# Designing a minibinder for N-alpha-acetyltransferase 40 from Araneoidea

Target sequence: MESFYNKSDWGWEDNFKLKELTDKDARFLIVRDSTDKIVGFSHFRFDMESNYPILYCYELQIENAIQRKGVGKHLMSILTLIAYKFKLVKILLTVFKDNTAGLNFYRNSLHFGRDESCPYDEEGKCYLILRKSIDKAEISNIKC

Starting binder: MDELLVELFEAIVEVFSSDDDYEVVEVYVGDDDDVLIATVTVRRRDGDGDTWRIQLVDRPPPR

Predicted starting complex, target first:
Amino acid sequence: MESFYNKSDWGWEDNFKLKELTDKDARFLIVRDSTDKIVGFSHFRFDMESNYPILYCYELQIENAIQRKGVGKHLMSILTLIAYKFKLVKILLTVFKDNTAGLNFYRNSLHFGRDESCPYDEEGKCYLILRKSIDKAEISNIKC
Amino acid sequence: MDELLVELFEAIVEVFSSDDDYEVVEVYVGDDDDVLIATVTVRRRDGDGDTWRIQLVDRPPPR
């Protein structure tokens, strides 16, 4: 796993990661191959945004060797169905603008769009906030 | 078994059961040292019988 956790320039980034990992609301989907090696994962949480219940996907990491096997799409389908079962209104995530592979994956393969909370002026921020709204059409597409 | 954990593990099973390329071969749901774990083992139908395990881990409160 080449980018299991992003490190920042901040010396206390490890303290933020430790706090997030010990948060009782943190949940993980972990994918292991037949040798018990972790080949992908997602970190997600249930949260409230302006009184609306949401699922926030903090991380989605898939090893390059298996990316073309659809594992990332399967993980997001799991999160989407979870959000539907719990009557959440959307899935939110934040992605850096320079993460070209991630942007292509979320926007073109998973059909995420910009969320209302996403910064308007891309020149002022290094990230986008993307959303996937939860409705019956999204659930039907999972079965395809 | 926690109702939340059940719904989460069922989502894993539903996604892979609806994919014709996969077979769900084992499901485990348990509680190990205050960590809630659900594991769904799937096998690709068109591969060499390779299996993957999809684990849901619910993080417990700090001690």

All structures and outcomes here are computed predictions, not laboratory measurements.

## The helix and the pairing strand

Q: What happens when the binder has methionine in place of Leu8 and valine in place of Asp58?

A: The mutant is a better predicted binder and becomes the template, the design that receives further swaps until another improves on it. In the binder's helix, Leu8 touches only target Ile82, whereas Met8 also reaches target Arg27, Phe44, Phe46 and Phe86. Its flexible side chain probably suits this largely nonpolar patch. Val58 stays against target Arg27 without the old salt bridge, and either swap may contribute.

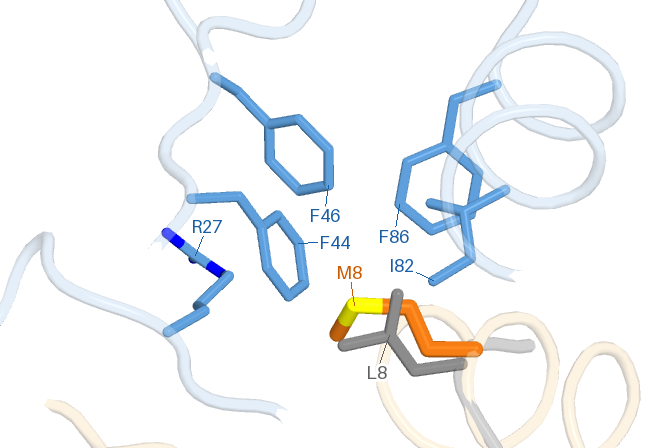
Methionine (orange) in place of Leu8 (gray), with target Arg27, Phe44, Phe46, Ile82 and Phe86 (blue). These views use one predicted model apiece and draw its polar contacts as dashes; a bond that most other predictions lack is treated as absent in the text.

Q: What about leucine in place of Met8, tyrosine in place of Asp50, serine in place of Thr51 and histidine in place of Arg59?

A: This is a poorer predicted binder. Leu8 misses target Arg27, Phe44 and Phe46, and Ser51 lacks threonine's backbone hydrogen bond to target Ser34. These losses may outweigh new contacts from Tyr50 to target Lys69 and His59 to target Asp23.

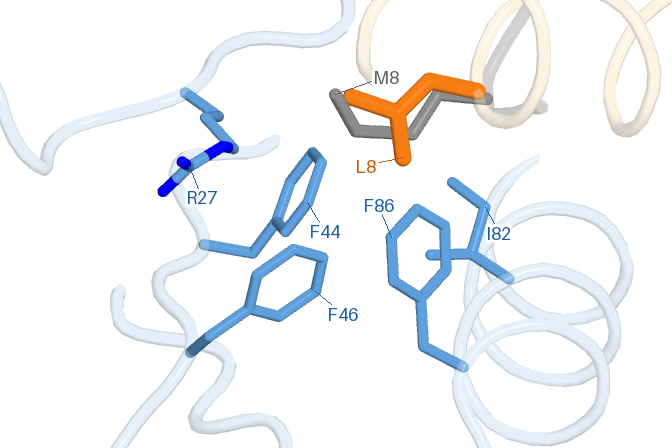
Leucine in place of Met8, near target Arg27, Phe44, Phe46, Ile82 and Phe86.

Q: How does the binder fare with glutamine in place of both Glu7 and Arg53, methionine in place of Glu14 and histidine in place of Phe16?

A: It becomes a poorer predicted binder. Salt bridges to target Lys85 and Asp36 disappear, although His16 hydrogen-bonds to target His74. The binder shifts and Met8 leaves target Arg27, Phe44 and Phe46, a plausible cost.

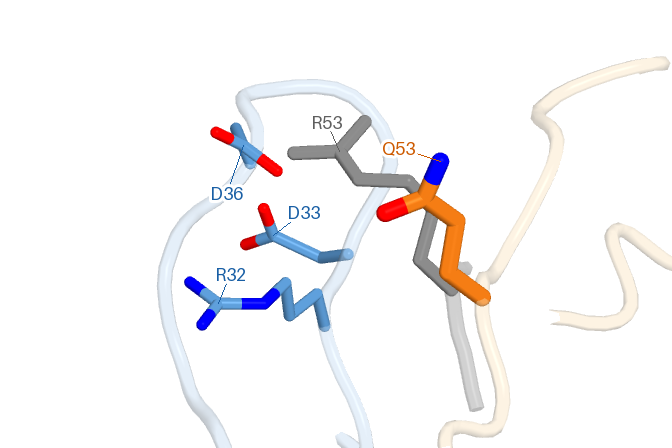
Glutamine in place of Arg53, beside target Arg32, Asp33 and Asp36.

Q: What follows from leucine in place of Met8, phenylalanine in place of Ile12, serine in place of Val35 and alanine in place of Val58?

A: A far poorer predicted binder results. Leu8 loses target Arg27 and Phe44, and Ala58 only grazes that arginine. Phe12 keeps isoleucine's partners, target Leu29 and Ile78, but may be too bulky there. Neither residue at position 35 steadily contacts the target.

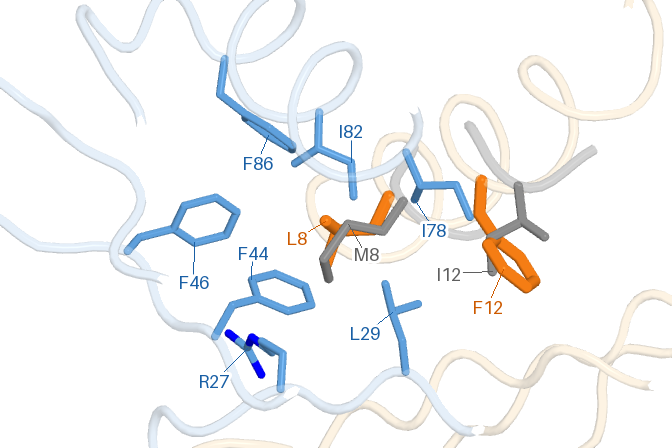
Leucine in place of Met8 and phenylalanine in place of Ile12, with target Leu29, Phe44, Phe46 and Ile78.

Q: What about asparagine in place of Leu4, tyrosine in place of Glu7, leucine in place of Glu14 and isoleucine in place of Val15?

A: The mutant is a comparable predicted binder, so the template stays. Tyr7 lies against target Lys85 and Phe86, Leu14 keeps target Leu81, and Ile15 adds target His74 and Ile142. Both salt bridges to target Lys85 are gone, suggesting that packing can substitute for them.

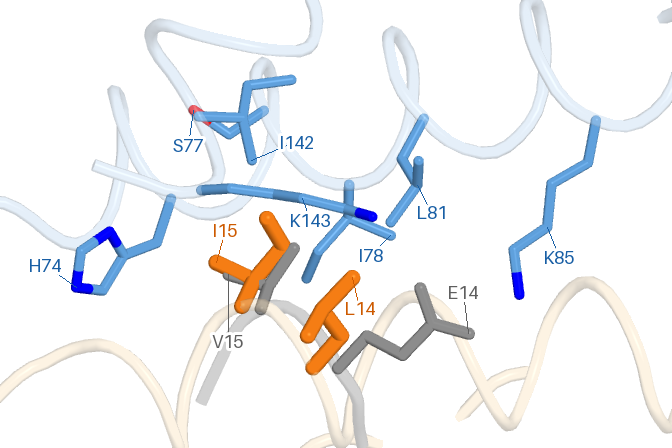
Isoleucine in place of Val15 and leucine in place of Glu14, with target His74, Ile78, Leu81 and Lys85.

Q: What comes of isoleucine in place of Ala11, glutamate in place of Arg53, valine in place of Gln55 and tryptophan in place of Arg59?

A: Together they make a poorer predicted binder. Glu53 gains a salt bridge to target Arg32 but sits near the like-charged target Asp36, and Val55 cannot make glutamine's side-chain hydrogen bond to that arginine. Ile11 trades target Lys85 for Ile78 and Ile82, perhaps crowding the helix.

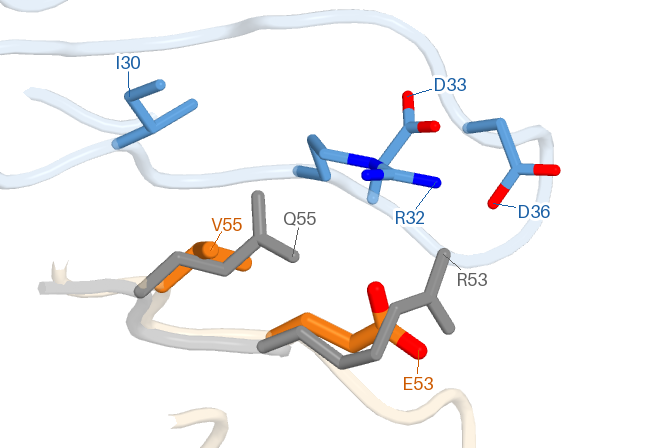
Glutamate in place of Arg53 and valine in place of Gln55, with target Ile30, Arg32 and Asp36.

Q: And phenylalanine in place of Ile12, glutamate in place of Gln55, tryptophan in place of Val58 and glutamine in place of Arg59?

A: This mutant is a much poorer predicted binder. Glu55 forms a salt bridge with target Arg32, and Trp58 reaches target Phe46 and Phe86. However, Phe12 loses target Leu29 and Met8 loses target Arg27 and Phe44, so the large rings may disrupt existing packing.

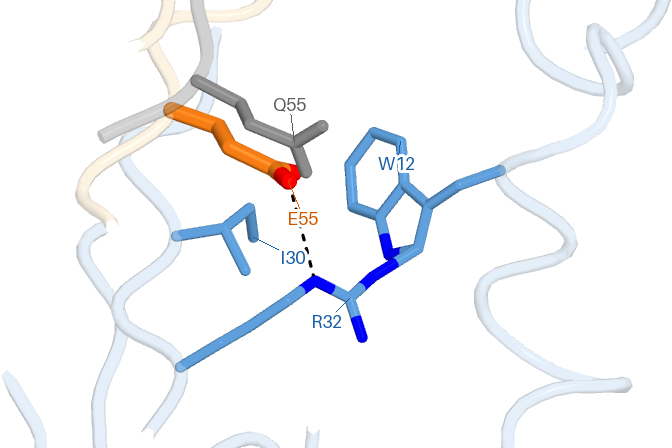
Glutamate in place of Gln55, near target Trp12, Ile30 and Arg32.

## The nonpolar center and its rim

Q: What happens with lysine in place of both Glu14 and Leu56, isoleucine in place of Ser18 and asparagine in place of Asp19?

A: The result is a far poorer predicted binder. It cannot be placed reliably on the target, so only the old contacts offer clues. Glu14 pairs with target Lys85, which lysine could repel. Leu56 rests on target Leu29 and Phe44, where burying a charge is probably costly.

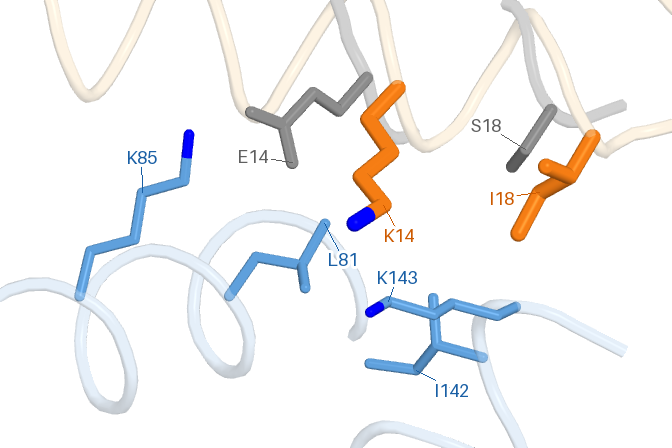
Lysine in place of Glu14 and isoleucine in place of Ser18, with target Leu81, Lys85 and Lys143.

Q: What about isoleucine in place of Tyr22 and leucine in place of Ile54?

A: Predicted binding is about the same, and neither swap is kept. Ile22 still meets target His74. Leu54 settles against target Leu29, Leu75 and Ile78, where isoleucine makes only glancing contacts, yet this brings no net gain.

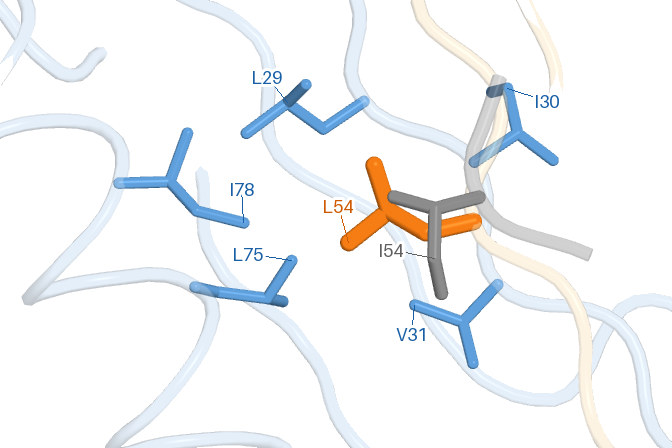
Leucine in place of Ile54, among target Leu29, Val31, Leu75 and Ile78.

Q: How do tyrosine in place of Leu4 and arginine in place of Ser18 fare?

A: They give a similar predicted binder, and the template stands. Tyr4 keeps target Phe86 and adds a hydrogen bond to target Arg27. Arg18 exchanges contact with target Lys143 for a hydrogen bond to the backbone of target Ile139. Competition from water may limit what these bonds add.

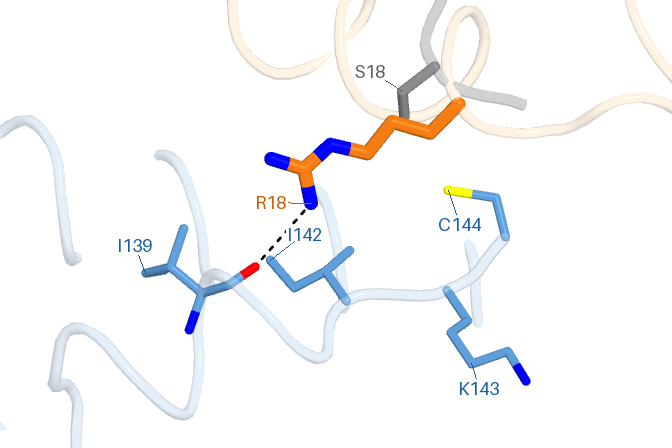
Arginine in place of Ser18, near target Ile139, Ile142 and Lys143.

Q: What follows from glutamine in place of Glu7, glutamate in place of Asp50, arginine in place of Leu56 and leucine in place of Arg59?

A: The mutant is a far poorer predicted binder. Arg56 leaves target Leu29 and Phe44 to lie beside the positive target Arg27, while Met8 loses much of its packing. Repulsion and lost nonpolar contact probably outweigh Glu50's new salt bridge to target Lys69.

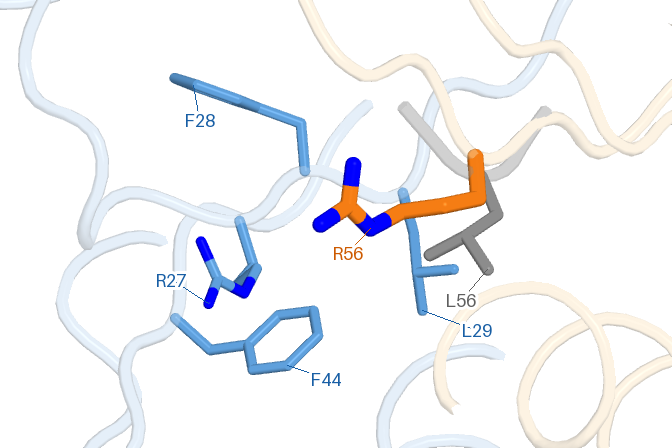
Arginine in place of Leu56, with target Arg27, Leu29 and Phe44.

Q: And histidine in place of Ala11, arginine in place of Val15, phenylalanine in place of Trp52 and isoleucine in place of Arg53?

A: These swaps yield a much poorer predicted binder. The binder shifts, with position 11 leaving target Leu81 and Lys85 and position 15 leaving target Ser77 and Ile78. Large polar side chains seem ill suited to this helix face, though the strand swaps may contribute.

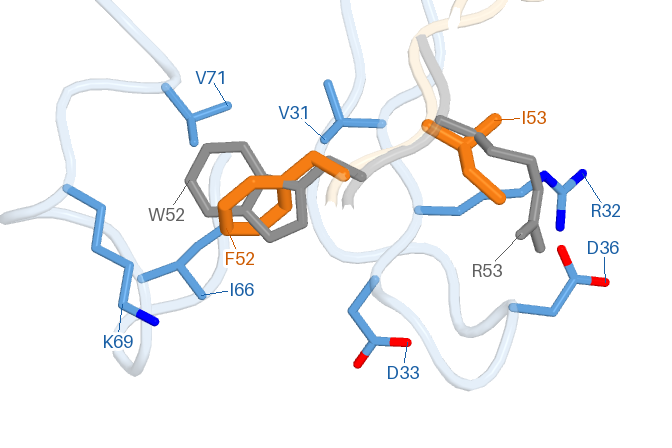
Phenylalanine in place of Trp52 and isoleucine in place of Arg53, with target Val31, Arg32, Asp36 and Lys69.

## The strands and neighboring contacts

Q: What about phenylalanine in place of Tyr22 and valine in place of Ile54?

A: As a predicted binder, this mutant is on a par with the template, which stays. Phe22 preserves contact with target His74, and Val54 touches target Val31. Both positions appear to accept several nonpolar shapes.

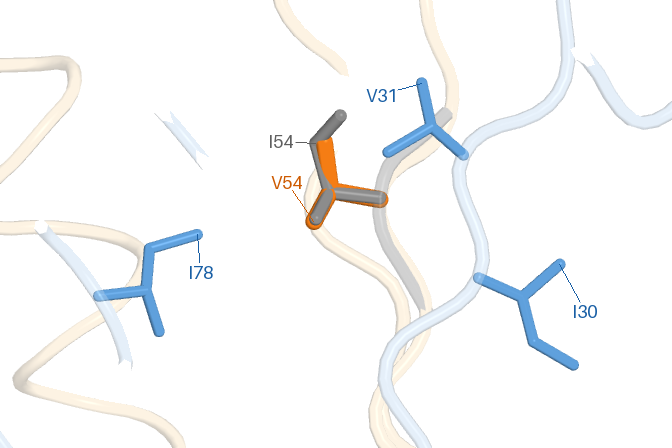
Valine in place of Ile54, near target Ile30, Val31 and Ile78.

Q: What comes of histidine in place of Phe9, serine in place of Asp19, phenylalanine in place of Trp52 and aspartate in place of Arg53?

A: This is a better predicted binder, and all four swaps enter the template. Phe52 keeps target Asp33 and trades target Lys69 and Val71 for Val39, while binder Tyr22 and Arg44 pick up that lysine. Ser19 preserves the hydrogen bond to target His74, and His9 has no steady partner. Asp53 keeps the backbone bond to target Arg32 but replaces a salt bridge to target Asp36 with a like-charge pairing. The contacts do not clearly explain the gain.

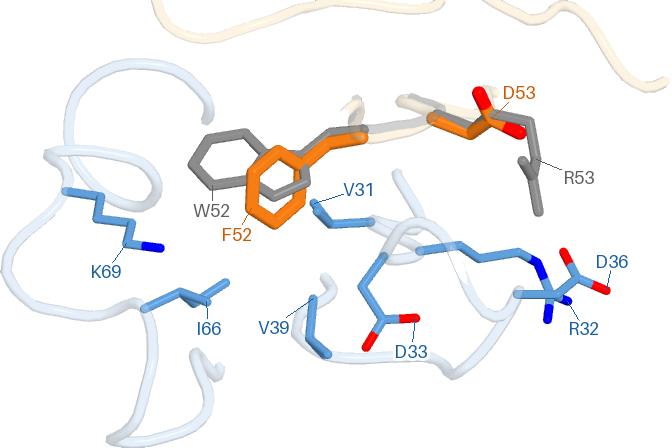
Phenylalanine in place of Trp52 and aspartate in place of Arg53, with target Asp33, Asp36, Val39 and Lys69.

Q: What happens with aspartate in place of Ile12, phenylalanine in place of Leu56, methionine in place of Val57 and tyrosine in place of Pro62?

A: A far poorer predicted binder emerges, with no dependable placement on the target. In the template, Ile12 and Leu56 together cover target Leu29, Phe44 and Ile78. Aspartate would bring charge into that nonpolar patch, and phenylalanine may overfill it.

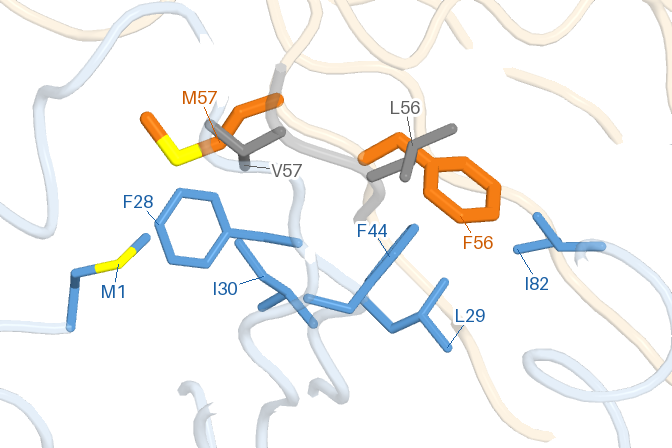
Phenylalanine in place of Leu56 and methionine in place of Val57, with target Phe28, Leu29, Ile30 and Phe44.

Q: And isoleucine in place of Leu4, threonine in place of Ile54, asparagine in place of Gln55 and tyrosine in place of Arg59?

A: The mutant is a poorer predicted binder. Asn55 retains glutamine's hydrogen bonds, but the more polar Thr54 only brushes target Val31, and Tyr59 loses target Lys24. Looser packing along the strand and its following loop may be responsible.

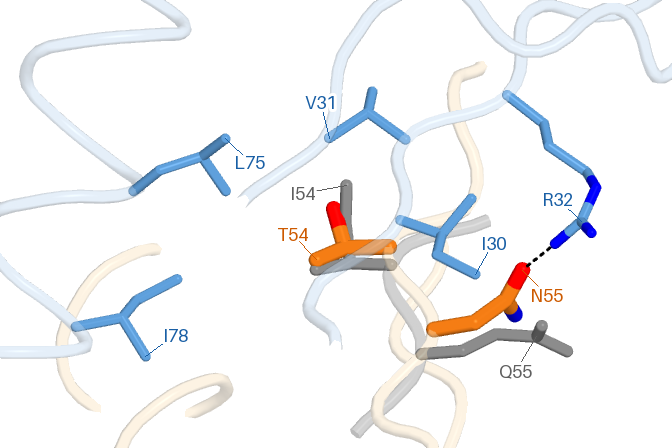
Asparagine in place of Gln55 and threonine in place of Ile54, with target Ile30, Val31 and Arg32.

## The helix face and the periphery

Q: How do phenylalanine in place of Leu4 and methionine in place of Ala11 fare?

A: They make a poorer predicted binder. Phe4 leaves target Phe86 for target Glu20 and Leu21. Met11 adds target Ile82 to alanine's contacts, but its bulk may hinder the helix's close approach.

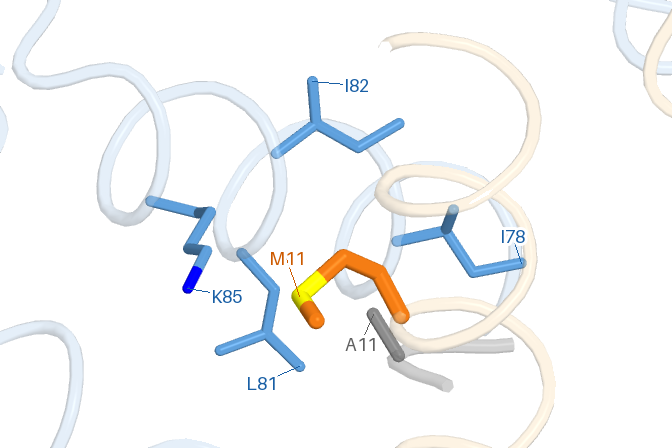
Methionine in place of Ala11, among target Ile78, Leu81, Ile82 and Lys85.

Q: What about valine in place of Arg44, isoleucine in place of Pro60, histidine in place of Pro62 and asparagine in place of Arg63?

A: The outcome is a far poorer predicted binder. Position 44 moves from target Lys69 to His74, the binder shifts, and Met8 loses target Arg27, Phe44 and Ile82. The swapped tail residues hardly meet the target before or after, so their role is unclear.

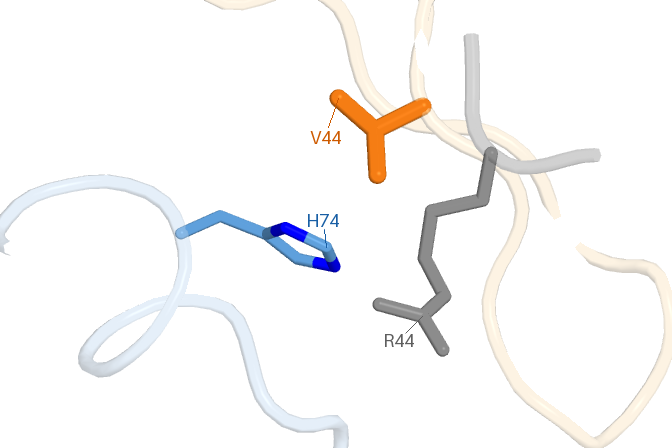
Valine in place of Arg44, near target His74, with the old binder overlaid on the new pose.

## The whole interface

The best design is the template carrying Met8, His9, Ser19, Phe52, Asp53 and Val58, a far better predicted binder than the starting design.

Final sequence: MDELLVEMHEAIVEVFSSSDDYEVVEVYVGDDDDVLIATVTVRRRDGDGDTFDIQLVVRPPPR

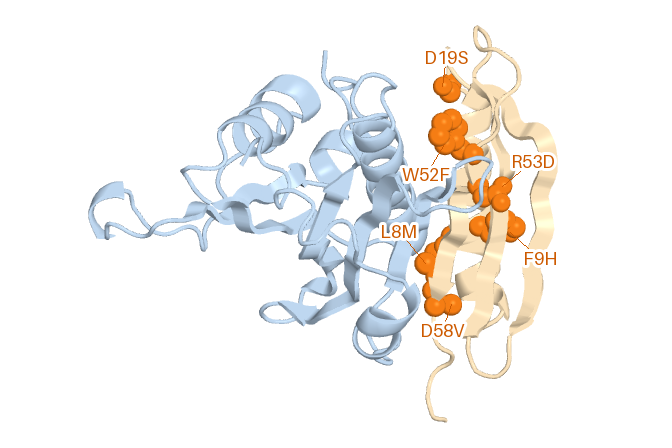
The final complex, with the target pale blue, the binder pale orange and side chains that differ from the start as orange spheres.

Because the swaps come in groups, preferences at single positions are inferences. The predictions favor a nonpolar center: flexible Met8 against target Phe44, Phe46, Ile82 and Phe86, aliphatic Ile12 and Leu56 around target Leu29, a small Ala11, and valine or isoleucine at binder position 15.

They also favor backbone pairing from binder positions 51, 53, 55 and 57 to target Ser34, Arg32, Ile30 and Phe28, with an aromatic residue at binder position 52 and a nonpolar one at 54. At the rim, the favored binder has a small hydrogen-bonding residue at 19 for target His74, Arg44 against target Lys69 and Arg59 against target Lys24. Salt bridges to target Lys85 and Asp36 appear replaceable.

The predictions discourage charges or aromatic rings at binder positions 12 and 56, bulk at 11, arginine at 15, and combinations that pull Met8 off its patch.